# Reading the binding site of a Methanobrevibacter protein adenylyltransferase

A phenylalanine projects from a helix of this target, with tyrosines and leucines nearby and acidic residues around the edges. The target is a protein adenylyltransferase from Methanobrevibacter, possibly just one domain of it, and the binder is a 65-residue minibinder. Every structure and effect described here is a model's prediction, with no experiment behind it.

Target sequence: MIHKTQLSKSKNSNKRKQIAIDFANSLNNPEIEKIILFGSVARGEDNKDSDIDILIVTFNVDDDLMIEDEIYGKTFDILLETGEYLSVKMIDSEHYKRHINFSFYKNIEKDGVLIG

Starting binder: QSSSEYKIYKVLRKLHKDKLKGIADKFIEAKERLREKGSEEAEKAIRDLKRLAIYLLRLAKYFFQ

The binder starts with two helices against the site. From the first, Ala24 and Phe27 touch the target's Phe76, Lys17 and Leu20 rest on its Tyr85, and Arg13 and Lys17 pair with its Asp51. From the second, Ile54, Leu57 and Arg58 meet the target's Tyr72, while Lys50, Arg58 and Lys61 form salt bridges along the same target helix.

Each variant is made from and compared with the reference, meaning the best design up to that point. Mutations are always in the binder.

## 1. Lys17 to Pro and Leu20 to Ile

Changing Lys17 to Pro and Leu20 to Ile is predicted to be severely damaging. In the reference, both residues lie against the target's Tyr85, and Lys17 also pairs with Asp51. The variant cannot be placed reliably on the target. Proline removes the charge and lacks the backbone NH that a helix needs, which makes it the likelier culprit, but this pair does not separate the effects. Neither mutation is kept.

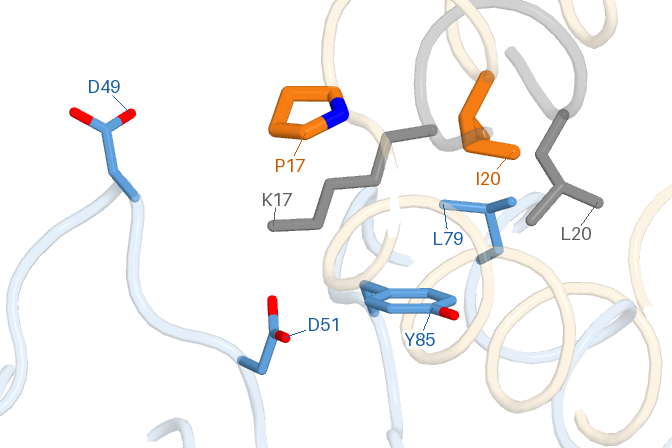
Lys17 to Pro and Leu20 to Ile are overlaid on the earlier pose, with old side chains gray, new ones orange, and the target's Asp49, Asp51, Leu79 and Tyr85 blue. The close-ups each come from a single predicted structure, whose polar contacts are dashed; the text goes by what most predictions agree on, which may be fewer bonds.

## 2. Phe27 to Val

Phe27 to Val is predicted to boost binding. This first-helix position touches the target's Phe76 and Leu80 with either side chain. Elsewhere, the binder's Ile54 gains contact with Asp69, while Lys50 slips off Phe76 and Arg58 stops packing against Glu68. A smaller hydrophobic group may let the helices settle more comfortably, though the contacts give no clear explanation. Val27 enters the reference.

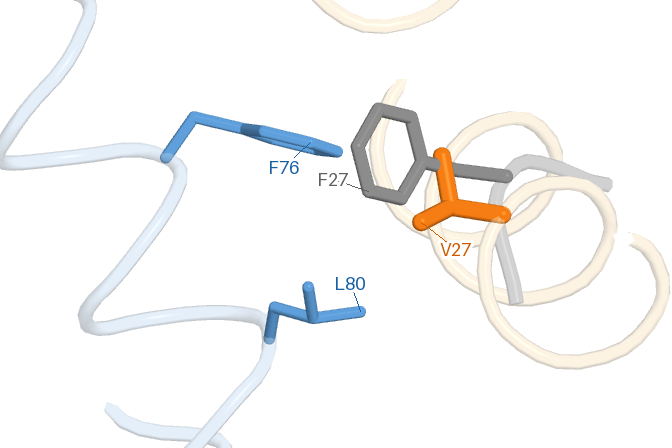
Phe27 to Val is shown beside the target's Phe76 and Leu80.

## 3. Arg13 to Glu and Lys61 to Arg

With Arg13 to Glu and Lys61 to Arg, predicted affinity decreases. Glu13 hydrogen-bonds to the target's Ser87, but puts a negative charge beside Asp51, where arginine had a salt bridge. Arg61 preserves the pairing with Glu68 and adds contacts with Tyr72 and Met90. The binder's His16 also loses its hydrogen bond to Tyr85. Repulsion at position 13 plausibly outweighs the additions, although neither mutation is tested alone. The reference stands.

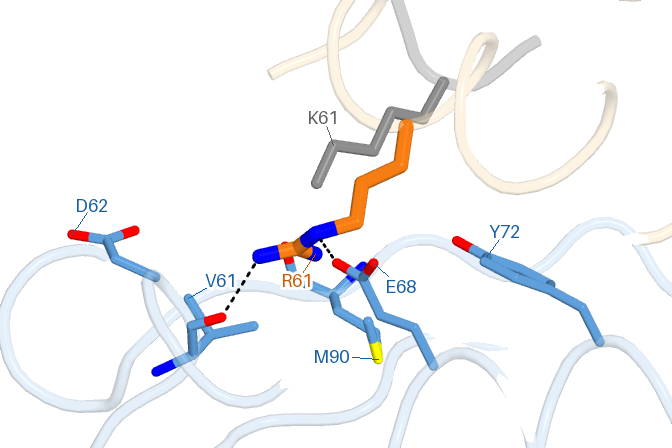
Lys61 to Arg appears among the target's Val61, Asp62, Glu68, Tyr72 and Met90.

## 4. Ala24 to Met and Leu57 to Ala

Ala24 to Met together with Leu57 to Ala is expected to hurt badly. Ala24 sits against the target's Phe76 and Leu80, and Leu57 reaches from the other helix to Tyr72 and Phe76. No dependable binding arrangement emerges for the variant. Methionine could crowd a tight spot, alanine could leave a hollow, or both. The pair is discarded.

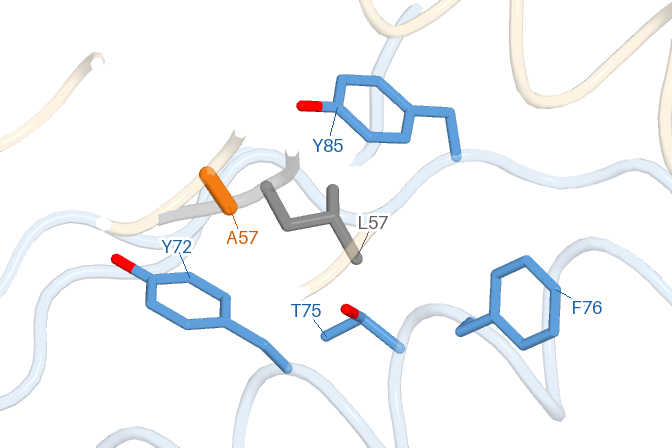
Leu57 to Ala is drawn with the target's Tyr72, Thr75, Phe76 and Tyr85.

## 5. Ile54 to Gln

Ile54 to Gln is predicted to diminish binding. Isoleucine covers the target's Asp69, Tyr72 and Gly73, whereas glutamine retains only Gly73. The binder's Lys50 shifts from Gly73 to Phe76, and the backbone of its Gln65 finds a hydrogen bond to Lys89. A flexible, polar side chain is probably a poor cover for the tyrosine ring and the flat patch that glycine leaves beside it. Ile54 stays.

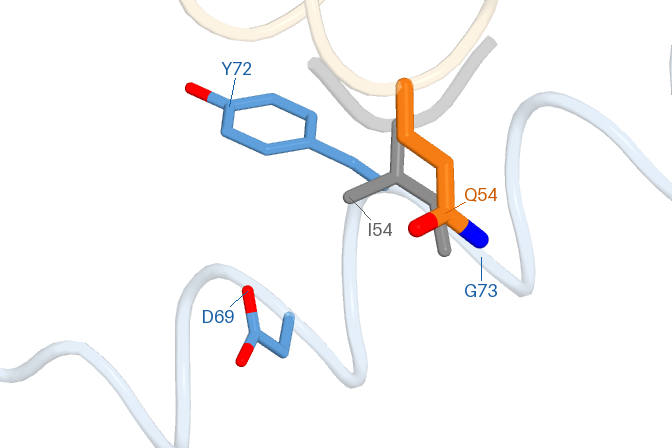
Ile54 to Gln faces the target's Asp69, Tyr72 and Gly73.

## 6. Ile28 to Asp and Ile54 to Ala

When Ile28 becomes Asp and Ile54 becomes Ala, predicted affinity decreases sharply. Ile28 only grazes the target's Leu80, while Ile54 spans Asp69, Tyr72 and Gly73. The modelled complex is too uncertain to give new contacts. Alanine presumably covers too little of that patch, and aspartate brings a helix-unfriendly charge near a hydrophobic edge. Their shares are unknown, and both are dropped.

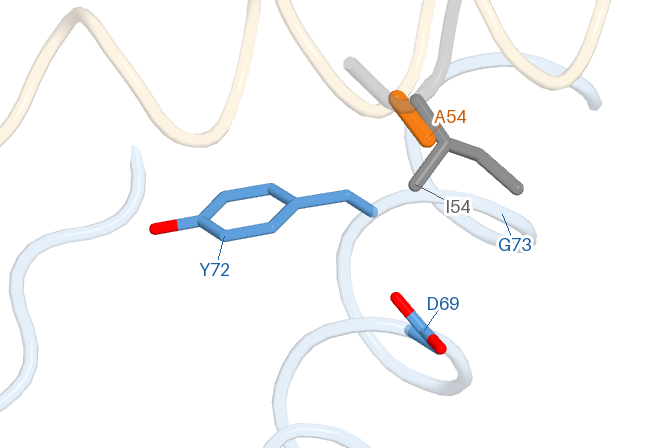
Ile54 to Ala is shown against the target's Asp69, Tyr72 and Gly73.

## 7. Leu57 to Ile

Leu57 to Ile is predicted to be tolerated, with little net change. Isoleucine holds on to the target's Tyr72 but no longer reaches Phe76, which the binder's Lys50 now touches. The His16 hydrogen bond to Tyr85 and the Ile54 contact with Asp69 disappear. Similar hydrophobic bulk seems to do a similar job, and the reference keeps leucine.

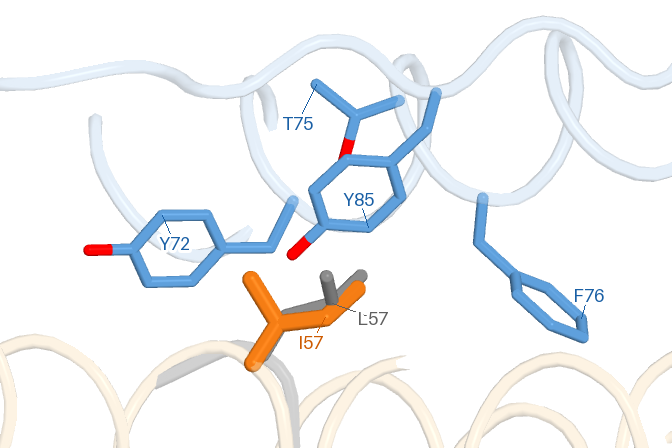
Leu57 to Ile sits near the target's Tyr72, Thr75, Phe76 and Tyr85.

## 8. Leu57 to Tyr and Phe64 to Trp

The combination of Leu57 to Tyr and Phe64 to Trp is predicted to be advantageous. Tyr57 retains the target's Tyr72 and Phe76 and extends to Thr75. In the binder's tail, where Phe64 had no lasting partner, Trp64 leans on the target's Lys89 and hydrogen-bonds to it through its own backbone. The first helix also gains contacts: Arg13 with Asp53, Lys17 with the Asp49 backbone, and Ala24 with Leu79.

A larger ring may fill the space among the target's aromatics better, but the credit cannot be divided between the mutations. Both are carried forward.

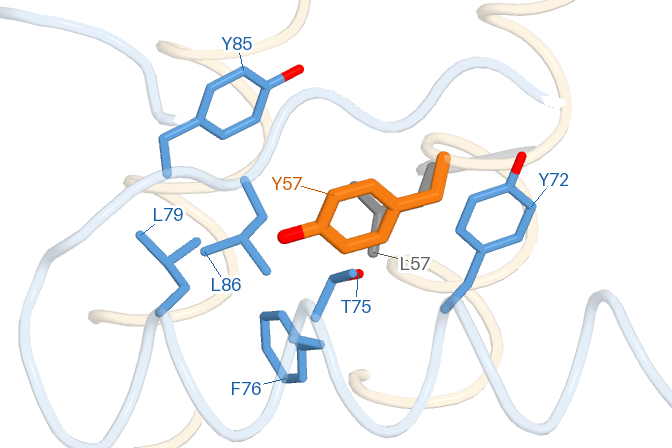
Leu57 to Tyr is drawn among the target's Tyr72, Thr75, Phe76, Leu79, Tyr85 and Leu86.

## 9. Arg13 to Pro and Gln65 to Arg

Arg13 to Pro with Gln65 to Arg is expected to hurt. Arg13 has salt bridges to the target's Asp51 and Asp53 and a hydrogen bond to Ser87. Proline keeps none of these and may distort the first helix. At the terminus, Gln65 just brushes the target's Lys89, and Arg65 has no consistent partner. Position 13 looks the likelier source of the loss, and the reference is unchanged.

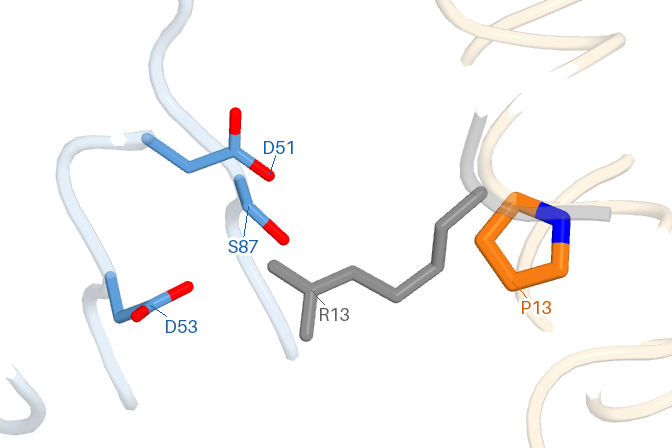
Arg13 to Pro is shown with the target's Asp51, Asp53 and Ser87.

## 10. Leu20 to Ile

For Leu20 to Ile alone, predicted affinity increases. Both side chains lie on the target's Tyr85, and the binder's Tyr57 now reaches that ring too. Meanwhile, Arg13 gives up its salt bridges and His16 loses its hydrogen bond to Tyr85. Better packing around the tyrosine apparently matters more than these polar links.

Ile20 joins the reference. The result also points toward Pro17 as the problem in variant 1, although the surrounding sequence has since changed.

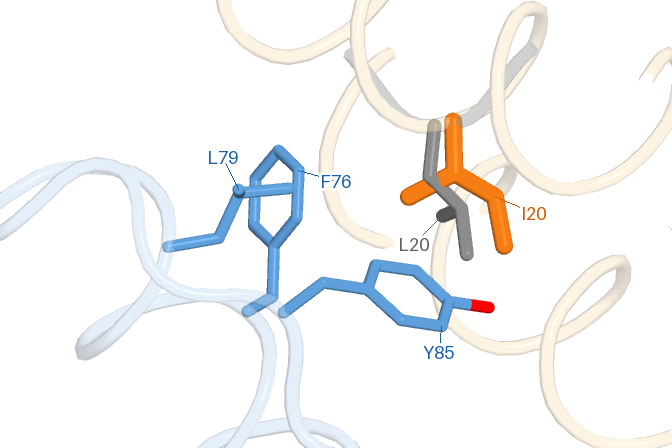
Leu20 to Ile appears beside the target's Phe76, Leu79 and Tyr85.

## 11. Ile20 to Met and Ile23 to Phe

Ile20 to Met plus Ile23 to Phe is predicted to diminish binding greatly. Isoleucine's packing on the target's Tyr85 gives way to methionine's glancing touches on Phe76, Leu79 and Tyr85. Phe23 meets Phe76 as Ile23 did, and the binder's His16 returns to Tyr85. Looser packing at 20 or excess bulk at 23 could be responsible. Both isoleucines remain.

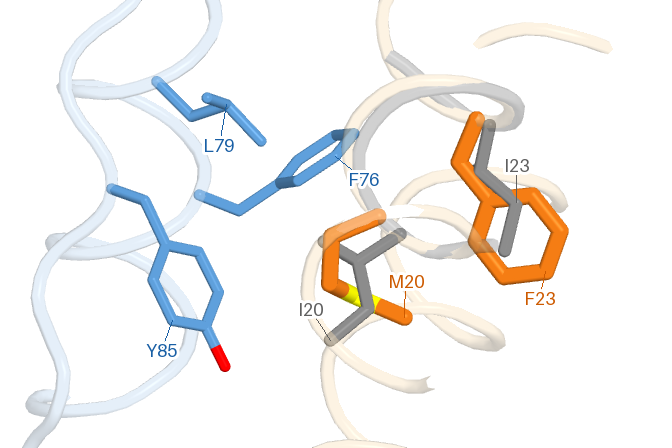
Ile20 to Met and Ile23 to Phe are shown with the target's Phe76, Leu79 and Tyr85.

## 12. Tyr57 to Val

Tyr57 to Val is predicted to be highly damaging. Tyrosine spans the target's Tyr72, Thr75, Phe76 and Tyr85, while valine reaches only Tyr72. Trp64 is still present, so this isolates the importance of position 57, where valine is probably too short to fill the space. Tyr57 is retained.

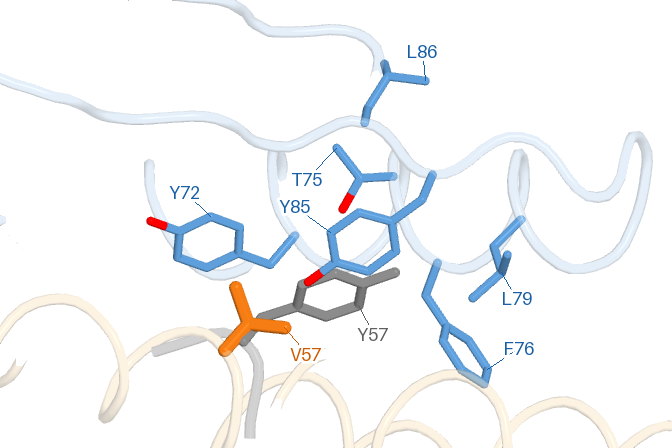
Tyr57 to Val is drawn among the target's Tyr72, Thr75, Phe76, Leu79, Tyr85 and Leu86.

## 13. Lys7 to Arg and Ser39 to Thr

Lys7 to Arg and Ser39 to Thr leave predicted affinity essentially unchanged. Position 7 is early in the first helix and position 39 is in a loop. Neither engages the target consistently before or after these conservative swaps, which are not adopted.

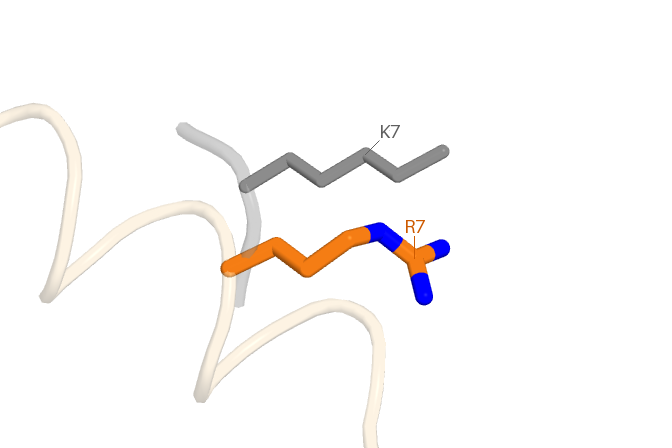
Lys7 to Arg is shown with no target residue near enough to draw.

## 14. Lys17 to Trp

Lys17 to Trp is expected to hurt severely. Lysine both packs against the target's Tyr85 and pairs with Asp51, whereas the tryptophan variant has no trustworthy placement. A broad, neutral ring cannot make the salt bridge and may not fit between these loops. With variant 1, this suggests a need for a slender, positive side chain. Lys17 stays.

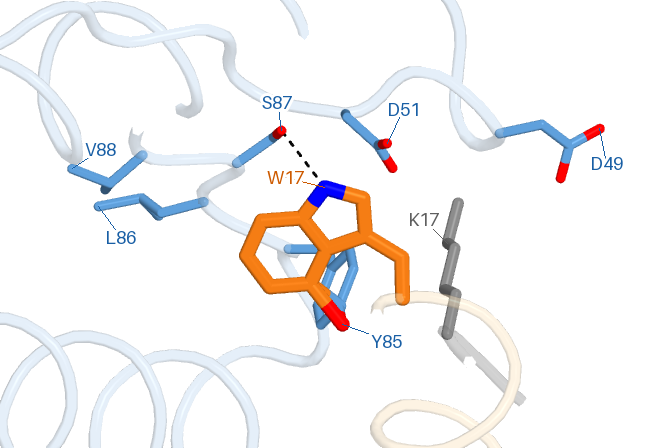
Lys17 to Trp is shown near the target's Asp49, Asp51, Tyr85, Leu86, Ser87 and Val88.

## 15. Ile54 to Val

Ile54 to Val is predicted to be tolerated, making no clear difference. Valine loses the target's Gly73 but keeps Tyr72. Glutamine did the reverse and fared worse, so hydrophobic contact with the ring seems to be the more important job. The reference keeps isoleucine.

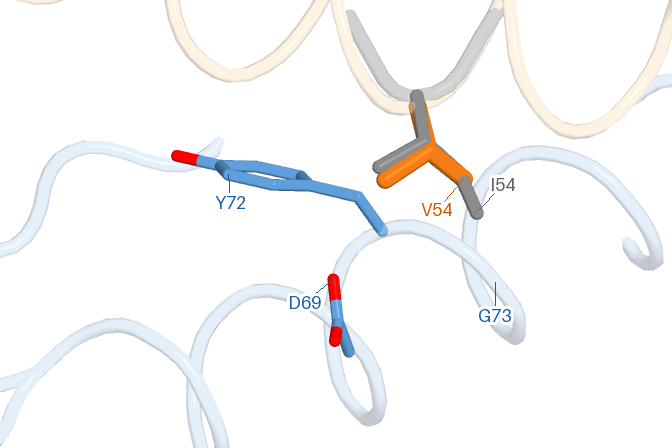
Ile54 to Val lies beside the target's Asp69, Tyr72 and Gly73.

## 16. Glu32 to Ala

Glu32 to Ala is predicted to be about neutral. Neither side chain at this first-helix position has a persistent target contact, so removing the charge probably matters little to the interface. The mutation is not kept.

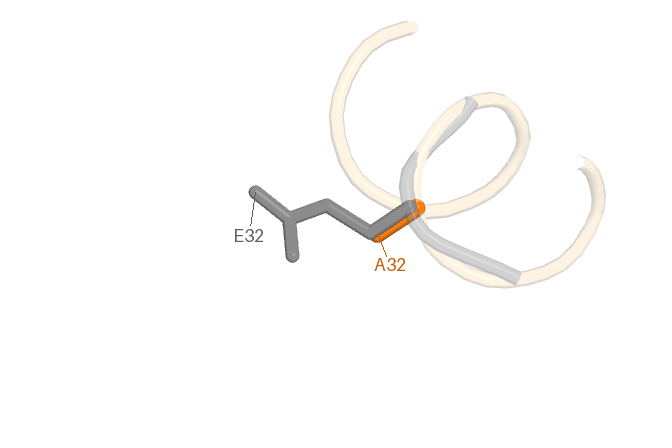
Glu32 to Ala is shown with no target residue within drawing range.

## What the predictions favor

The best design overall is variant 10, which carries Ile20, Val27, Tyr57 and Trp64. It has a confidently modelled interface and is predicted to bind far better than the starting binder.

Final binder: QSSSEYKIYKVLRKLHKDKIKGIADKVIEAKERLREKGSEEAEKAIRDLKRLAIYLYRLAKYFWQ

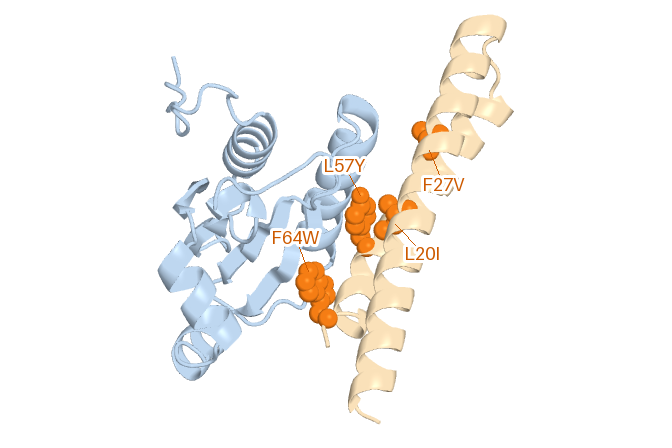
The final complex has the target in pale blue, the binder in pale orange, and side chains that differ from the start as orange spheres.

The predictions favor closely fitted hydrophobic side chains around the target's Tyr72, Phe76 and Tyr85. On the binder, that means a large aromatic at 57, isoleucine at 20, and isoleucine or valine at 54. Compact residues surround Phe76: Ile23, Ala24, Val27 and Ala53. Trp64 arrived with Tyr57 but has no steady contact in the final model, so its value is uncertain.

The acidic rim suits positive residues. The binder's Lys17 pairs with Asp51, Lys50 with Asp77, and Arg58 with Glu68 and Asp69, though only Lys17 is probed by mutation.

The models argue against tryptophan at 17, glutamine at 54, and a side chain as short as valine at 57. Paired mutations also counsel against proline in the first helix, negative charge at 13 or 28, methionine at 20, and extra bulk at 23 or 24.